Interviewer: The target is a type II toxin-antitoxin system RelE/ParE family toxin from Lactobacillus gasseri: MSYLKKNCKKIIDRLDEFSAASNLSEIPSDPPPRCHPLTGNLNNKFAVDVSGNYRMIFEGYDKNDKLSIKKSEIVTIQIVAIDDYH

The starting nanobody, numbered sequentially along its chain, is: QVQLVESGGGLVQAGGSLRLACIASGRTFSELSMAWFRQAPGKEREFVAAILSSGGSAYYGESVKGRFTISRDNAKNTVYLQMNRLKPEDTAVYFCAANRRSNAIILIPDLWDFWGQGTQVTVSS

The predicted pose of the binder on its target:
């Protein structure tokens, strides 16, 4: 069993929060969940905290299935990684 | 509880086509988002394609975009993967997966709730 399955409660909580939101702007940028855009190589991606040292990294899509970096447009997310801050 | 059974795998020459099917039972199919993953020997499972339960939105891994098409038939409780212009690199066991998330495309295998047993696809050069 992977680490993710053993620690999936916080991941499931974040996914439930996304399901309840109309768009990404309803997910707080304050901790927790600290939803924020990423920079550098990941400048079109976002992250939320899922534990002390782990984050869920994702891309956002608008209602026309186009990539978007504007939180208020984002109604679908694509979860690309759960990683640590190492 | 959902049971998933894949079919349609086999041996095909490069450039050929195959159509995989995955039949779901045990829960209302229309509420399920469906995906295909694949695993080549010695590699991690790789996301191939997903189709959301909301009916029409389909998403593809970069290595298959433009060659593979995912579709669903809710009347037959079946998701399909049409694979065209197959390459030796497409050789893998293909797995059907499902979850109840309507607005999240999950590329991470561990976050999918239900899995089939897999069907082997072998593409010869």
């Amino acid at each position: 069993m992977s680490y993710l399955k053993k620690n999936c409660k916080k991941i499931i909580d974040r996914l439930d929060e996304f399901s309840a939101a109309s768009n990404l702007s309803e997910i707080p940028s304050d901790p927790p969940p600290r939803c924020h855009p990423l920079t550098g190589n990941l400048n079109n991606k976002f992250a939320v905290d899922v534990s002390g040292n782990y984050r869920m990294i994702f891309e956002g899509y608008d209602k026309n299935d186009k990539l978007s970096i504007k939180k208020s447009e984002i109604v679908t997310i694509q979860i690309v990684a759960i990683d640590d801050y190492h | 509880q959902v049971q998933l059974v894949e079919s349609g795998g086999g041996l095909v020459q490069a450039g050929g086509s195959l159509r995989l099917a995955c039949i779901a039972s045990g829960r209302t199919f229309s509420e399920l988002s469906m995906a295909w993953f694949r695993q080549a020997p010695g590699k991690e499972r790789e996301f191939v394609a997903a189709i959301l339960s909301s009916g029409g939105s389909a998403y593809y891994g970069e290595s298959v975009k433009g060659r593979f098409t995912i579709s669903r038939d809710n009347a037959k409780n079946t998701v399909y993967l049409q694979m065209n212009r197959l390459k030796p690199e497409d050789t893998a066991v293909y797995f059907c997966a499902a979850n109840r998330r309507s607005n999240a495309i999950i590329l991470i295998p561990d976050l999918w709730d239900f899995w089939g047993q897999g069907t082997q696809v072998t593409v010869s050069s």

Designer: All structures and binding effects here are computed, not measured.

Interviewer: Could R101K with I105E, both in CDR3, give the binder a tighter hold?

Designer: No, a far looser predicted hold. Originally, R101 rests against target L15 and forms a salt bridge with D16, while I105 contacts target T76 and Q78 and makes backbone hydrogen bonds with I77 and I79. The variant cannot be placed reliably, so neither the shorter lysine nor the new negative charge can be singled out.

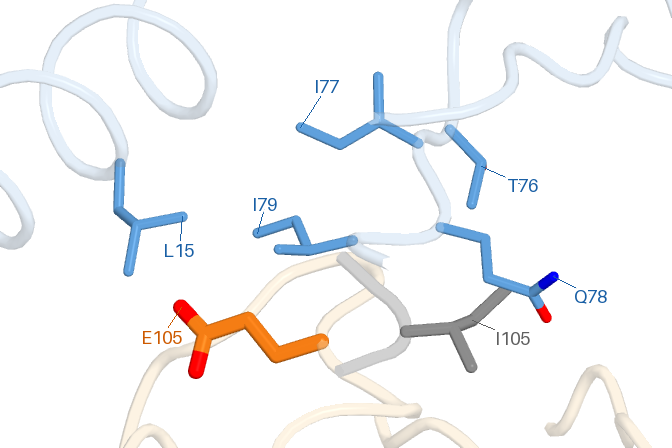
I105E overlaid on the earlier pose near target T76 to I79, with the old side chain gray, the new orange and target residues blue. These views use one predicted model apiece and draw its polar contacts as dashes; some don't hold up in repeat predictions, and the text doesn't count them.

Interviewer: Would Y59W in CDR2, together with I105S, be worth keeping?

Designer: Not especially; predicted binding barely changes. Y59 touches target Y61 and hydrogen-bonds to D65, whereas tryptophan lies against both and T76 without that bond. S105 keeps the backbone pairing and hydrogen-bonds to target Q78. The backbone may matter most at 105, though the substitutions could offset each other.

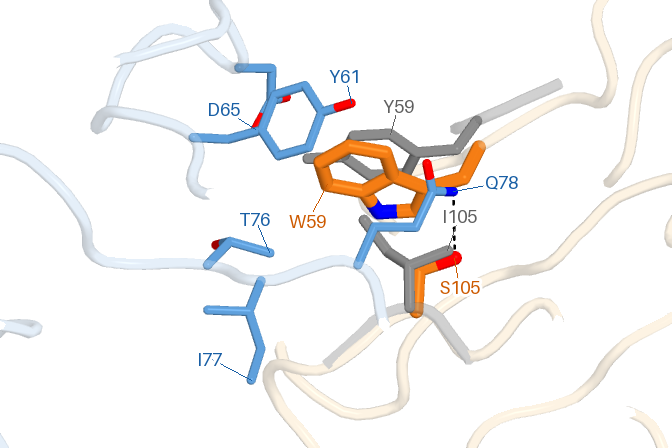
I105S and Y59W with target Y61, D65, T76, I77 and Q78.

Interviewer: Does L52Y in CDR2 make a better binder?

Designer: No, a worse one in the prediction. L52 only grazes target T76, and tyrosine leaves the binding arrangement uncertain. The contacts don't reveal why.

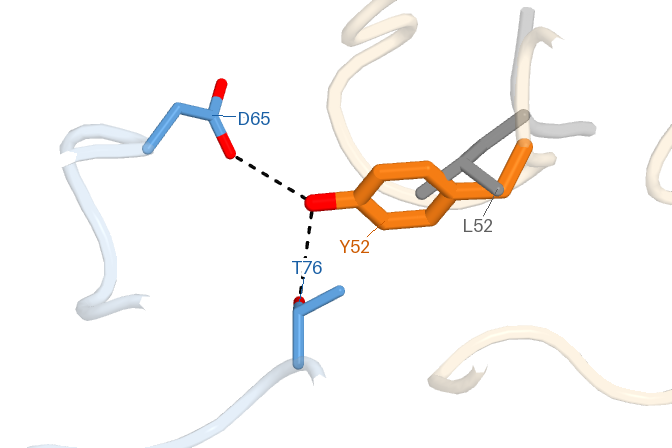
L52Y with target D65 and T76.

Interviewer: Is A104I in CDR3 a neutral change?

Designer: No, it's predicted to be highly beneficial, and this becomes the current lead. Alanine contacts just target I77. Isoleucine also reaches L15, F18 and I79, probably filling a hydrophobic space between helix and strand. Binder N103 also gains a hydrogen bond to the backbone of target V75.

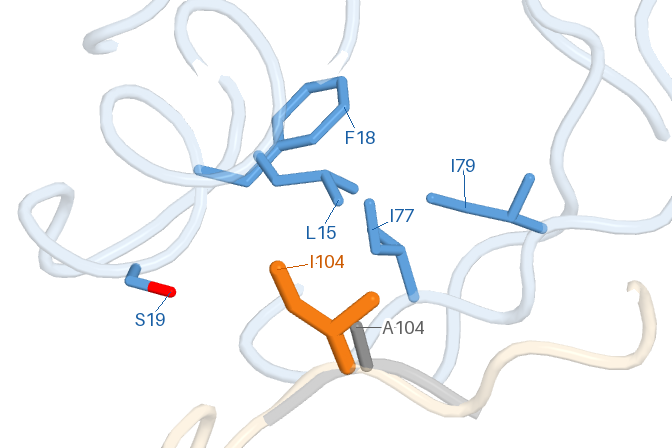
A104I with target L15, F18, S19, I77 and I79.

Interviewer: Could S57Y with Y59M tighten the hold?

Designer: No, the modelled hold is much looser than the current lead's. Both original CDR2 residues hydrogen-bond to target D65. Now Y57 leans on target Y61 and D65, and M59 on Q78. Losing those bonds may contribute, but the substitutions' effects can't be separated.

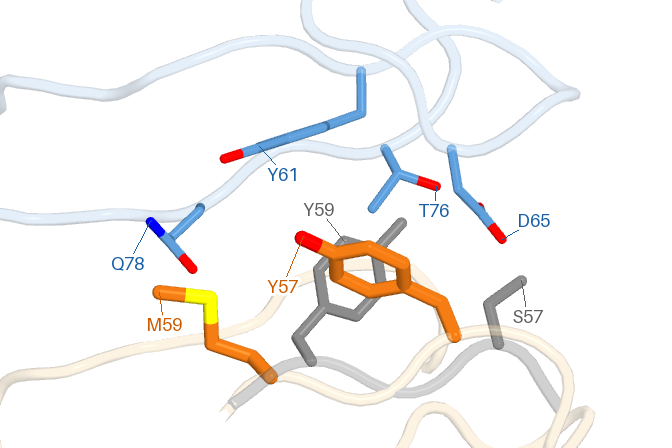
S57Y and Y59M with target Y61, D65, T76 and Q78.

Interviewer: If I106N in CDR3 were adopted, would it be worth keeping?

Designer: No, predicted binding declines sharply. I106 merely brushes target L15 and I79, and asparagine settles against I79. A polar amide may be unwelcome beside these hydrophobic residues, or isoleucine may support the loop's shape.

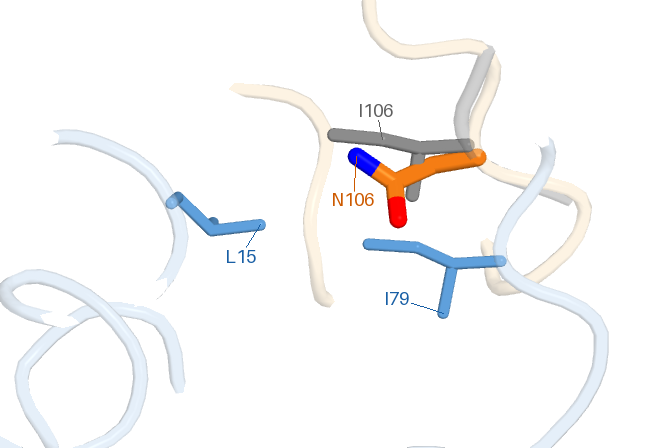
I106N with target L15 and I79.

Interviewer: Does S57T improve the binder?

Designer: No, it's predicted to be worse. Serine hydrogen-bonds to target D65, while threonine here just touches it, and binder L111 gains contact with target I82. Threonine still has a hydroxyl, so its added methyl may be the awkward part.

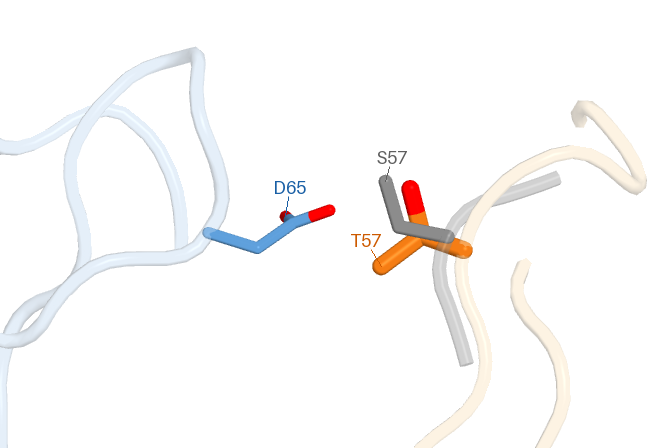
S57T with target D65.

Interviewer: Is I104A with I108D neutral for binding?

Designer: No, it's computed to be very detrimental, with no dependable placement. Alanine gives up the side chain that reaches target L15, F18 and I79. Aspartate introduces charge where CDR3's I108 meets target V80, A81 and I82. Both plausibly hurt, but this step doesn't isolate aspartate's effect.

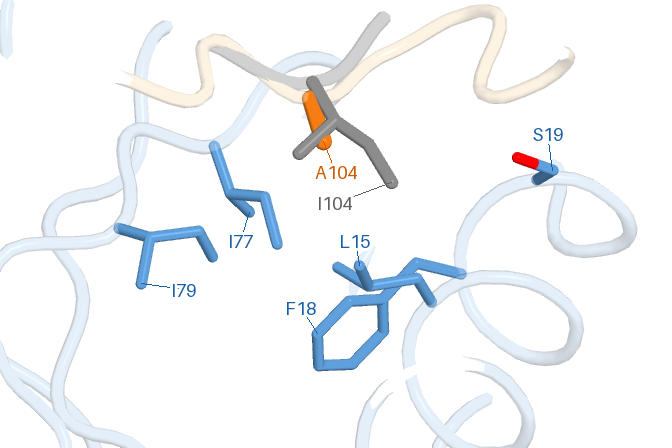
I104A with target L15, F18, S19, I77 and I79.

Interviewer: Could I108Y give a tighter hold?

Designer: No, a far looser one is expected. Tyrosine keeps contact with target A81, reaches L4 and hydrogen-bonds to the backbone of I82, but gives up isoleucine's packing against V80 and I82. A compact aliphatic side chain probably fits this surface better.

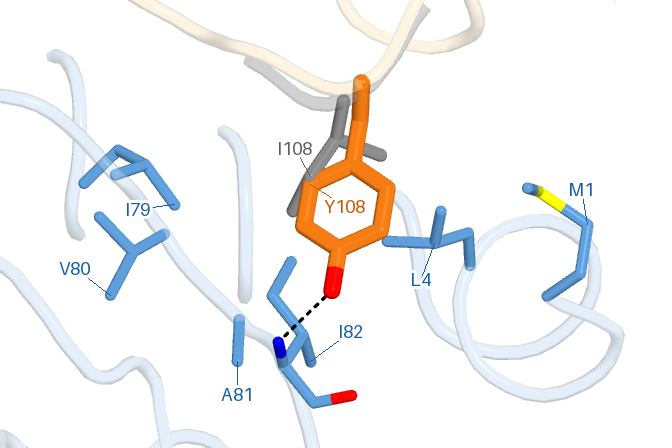
I108Y with target M1, L4 and I79 to I82.

Interviewer: Would D110E in CDR3 be worth adopting?

Designer: Not especially; modelled binding stays about level, so the current lead stands. Aspartate touches target L4 and hydrogen-bonds to the backbone of M1. The longer glutamate retains only the L4 contact, suggesting that the bond contributes little.

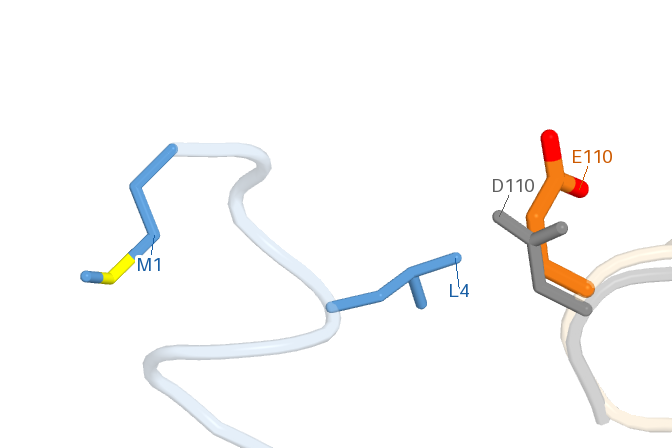
D110E with target M1 and L4.

Interviewer: Does L52I make this a better binder?

Designer: No, a worse one by prediction. Both isomers only skim target T76, and binder R101 gains contact with target S19, so the contacts don't explain it. Since tyrosine also fares worse, leucine may help shape the binder itself.

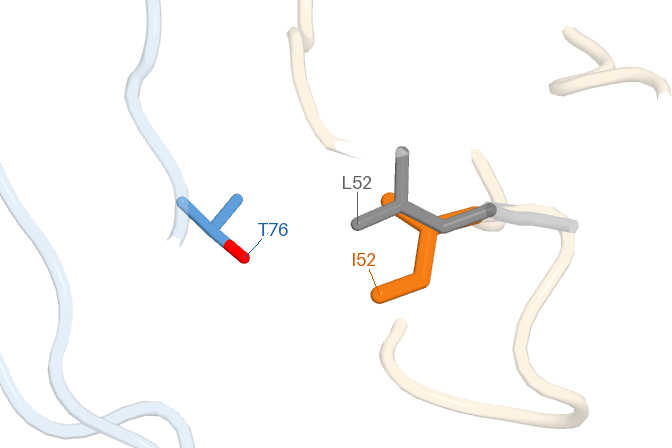
L52I with target T76.

Interviewer: Is L111Y in CDR3 neutral?

Designer: No, it's predicted to be detrimental. Leucine sits against target I11. Tyrosine spreads across C8, I11, I12 and L15 and hydrogen-bonds to the backbone of L4, but binder I108 loses contact with target A81. The ring may disturb the loop's fit despite its wider reach.

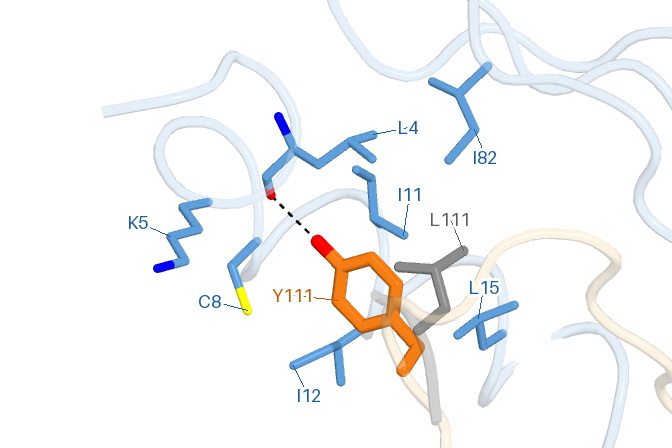
L111Y with target L4, C8, I11, I12 and L15.

Interviewer: Could I105L with L111N strengthen the hold?

Designer: No, the predicted hold is far weaker, and the binder's position becomes uncertain. Leucine lacks the beta branching that suits I105's pairing with the target strand, while asparagine replaces a hydrophobic partner for target I11 with a polar one. Either could be responsible.

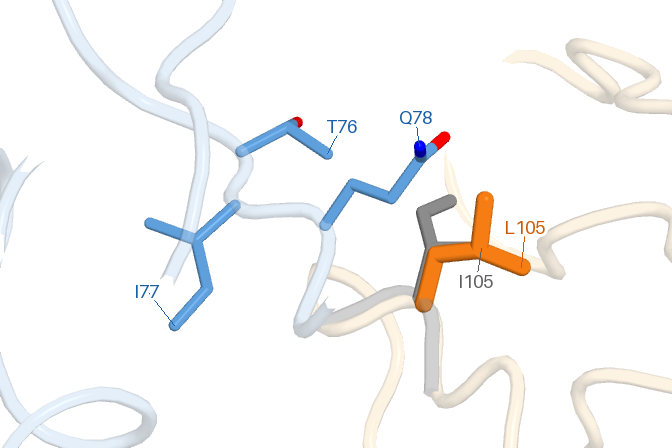
I105L with target T76, I77 and Q78.

Interviewer: Would I105V with D110Q be worth keeping?

Designer: Yes, predicted binding improves, and both enter the current lead. Valine, which favors strands, preserves the backbone bonds to target I77 and I79 and the Q78 contact, while losing T76. Glutamine removes a charge and stays against target L4 without the M1 bond. The contacts don't show where the gain arises.

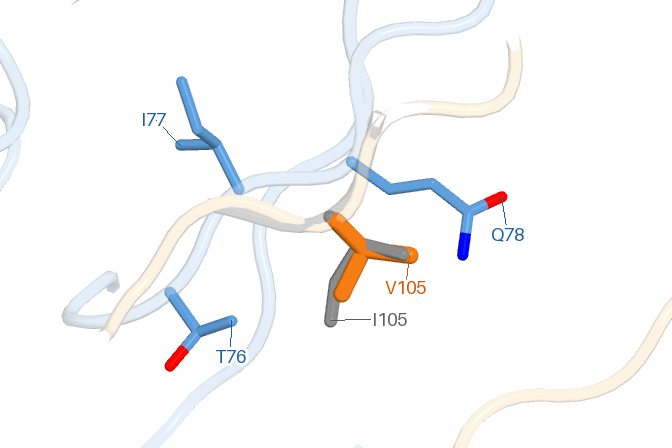
I105V with target T76, I77 and Q78.

Interviewer: Does combining S57T and I108Y make a better binder?

Designer: No, a much worse one than the current lead is predicted. T57 does hydrogen-bond to target D65 this time. Y108 touches target L4, I79 and A81 and bonds to the I82 backbone, but both it and binder L107 lose contact with V80. Each substitution also fares worse alone.

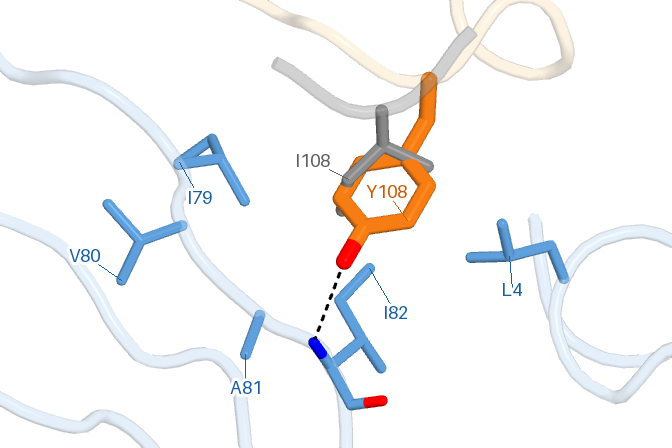
I108Y with target L4 and I79 to I82.

Interviewer: Is Y59H with L107P in CDR3 a neutral change?

Designer: No, it's predicted to be beneficial, and both join the current lead. Histidine hydrogen-bonds to target Q78, replacing tyrosine's contacts with Y61 and D65. Proline rests against target I79, giving up leucine's backbone bond there and its Q78 and V80 contacts. Binder N103 gains packing against target F18, while I108 loses V80 and A81. Proline might stiffen the loop helpfully, but neither substitution can take the credit alone.

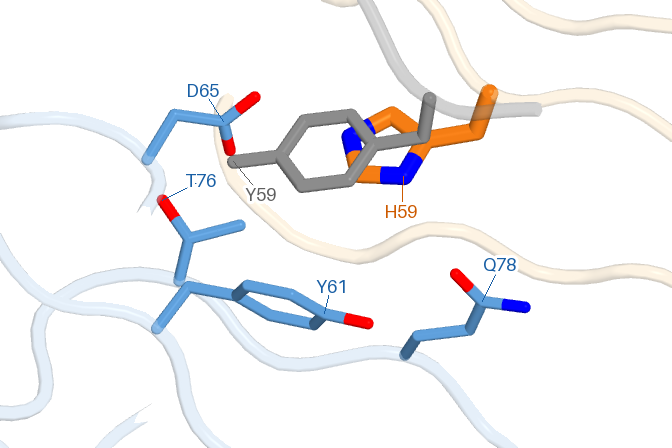
Y59H with target Y61, D65, T76 and Q78.

Interviewer: Which design comes out best overall?

Designer: The one carrying Y59H, A104I, I105V, L107P and D110Q. It has a confidently modelled interface and is predicted to bind far better than the start: QVQLVESGGGLVQAGGSLRLACIASGRTFSELSMAWFRQAPGKEREFVAAILSSGGSAHYGESVKGRFTISRDNAKNTVYLQMNRLKPEDTAVYFCAANRRSNIVIPIPQLWDFWGQGTQVTVSS

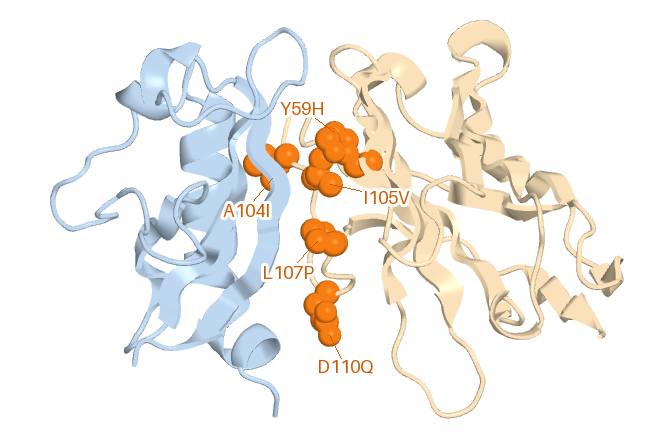
The final complex, with the target pale blue, the binder pale orange and side chains that differ from the start as orange spheres.

Interviewer: What does this target want from a binder?

Designer: The predictions favor a CDR3 that pairs with the target strand and presents hydrophobic side chains to the neighboring helix. The clearest preference is isoleucine over alanine at binder 104, against target L15, F18, I77 and I79. Binder N103 and V105 supply backbone bonds to the strand, and R101 keeps its salt bridge with target D16.

Aliphatic residues are favored at binder 106, at 108 against target L4 and I82, and at 111 against target I11. Binder 110 accommodates aspartate, glutamate or glutamine. In CDR2, the predictions prefer L52 and S57, while H59 is supported only in combination with P107.

They disfavor tyrosine at binder 52, 108 and 111, and asparagine at 106. Even the modest swaps L52I and S57T reduce predicted binding, and extra contacts are no guarantee of a better fit.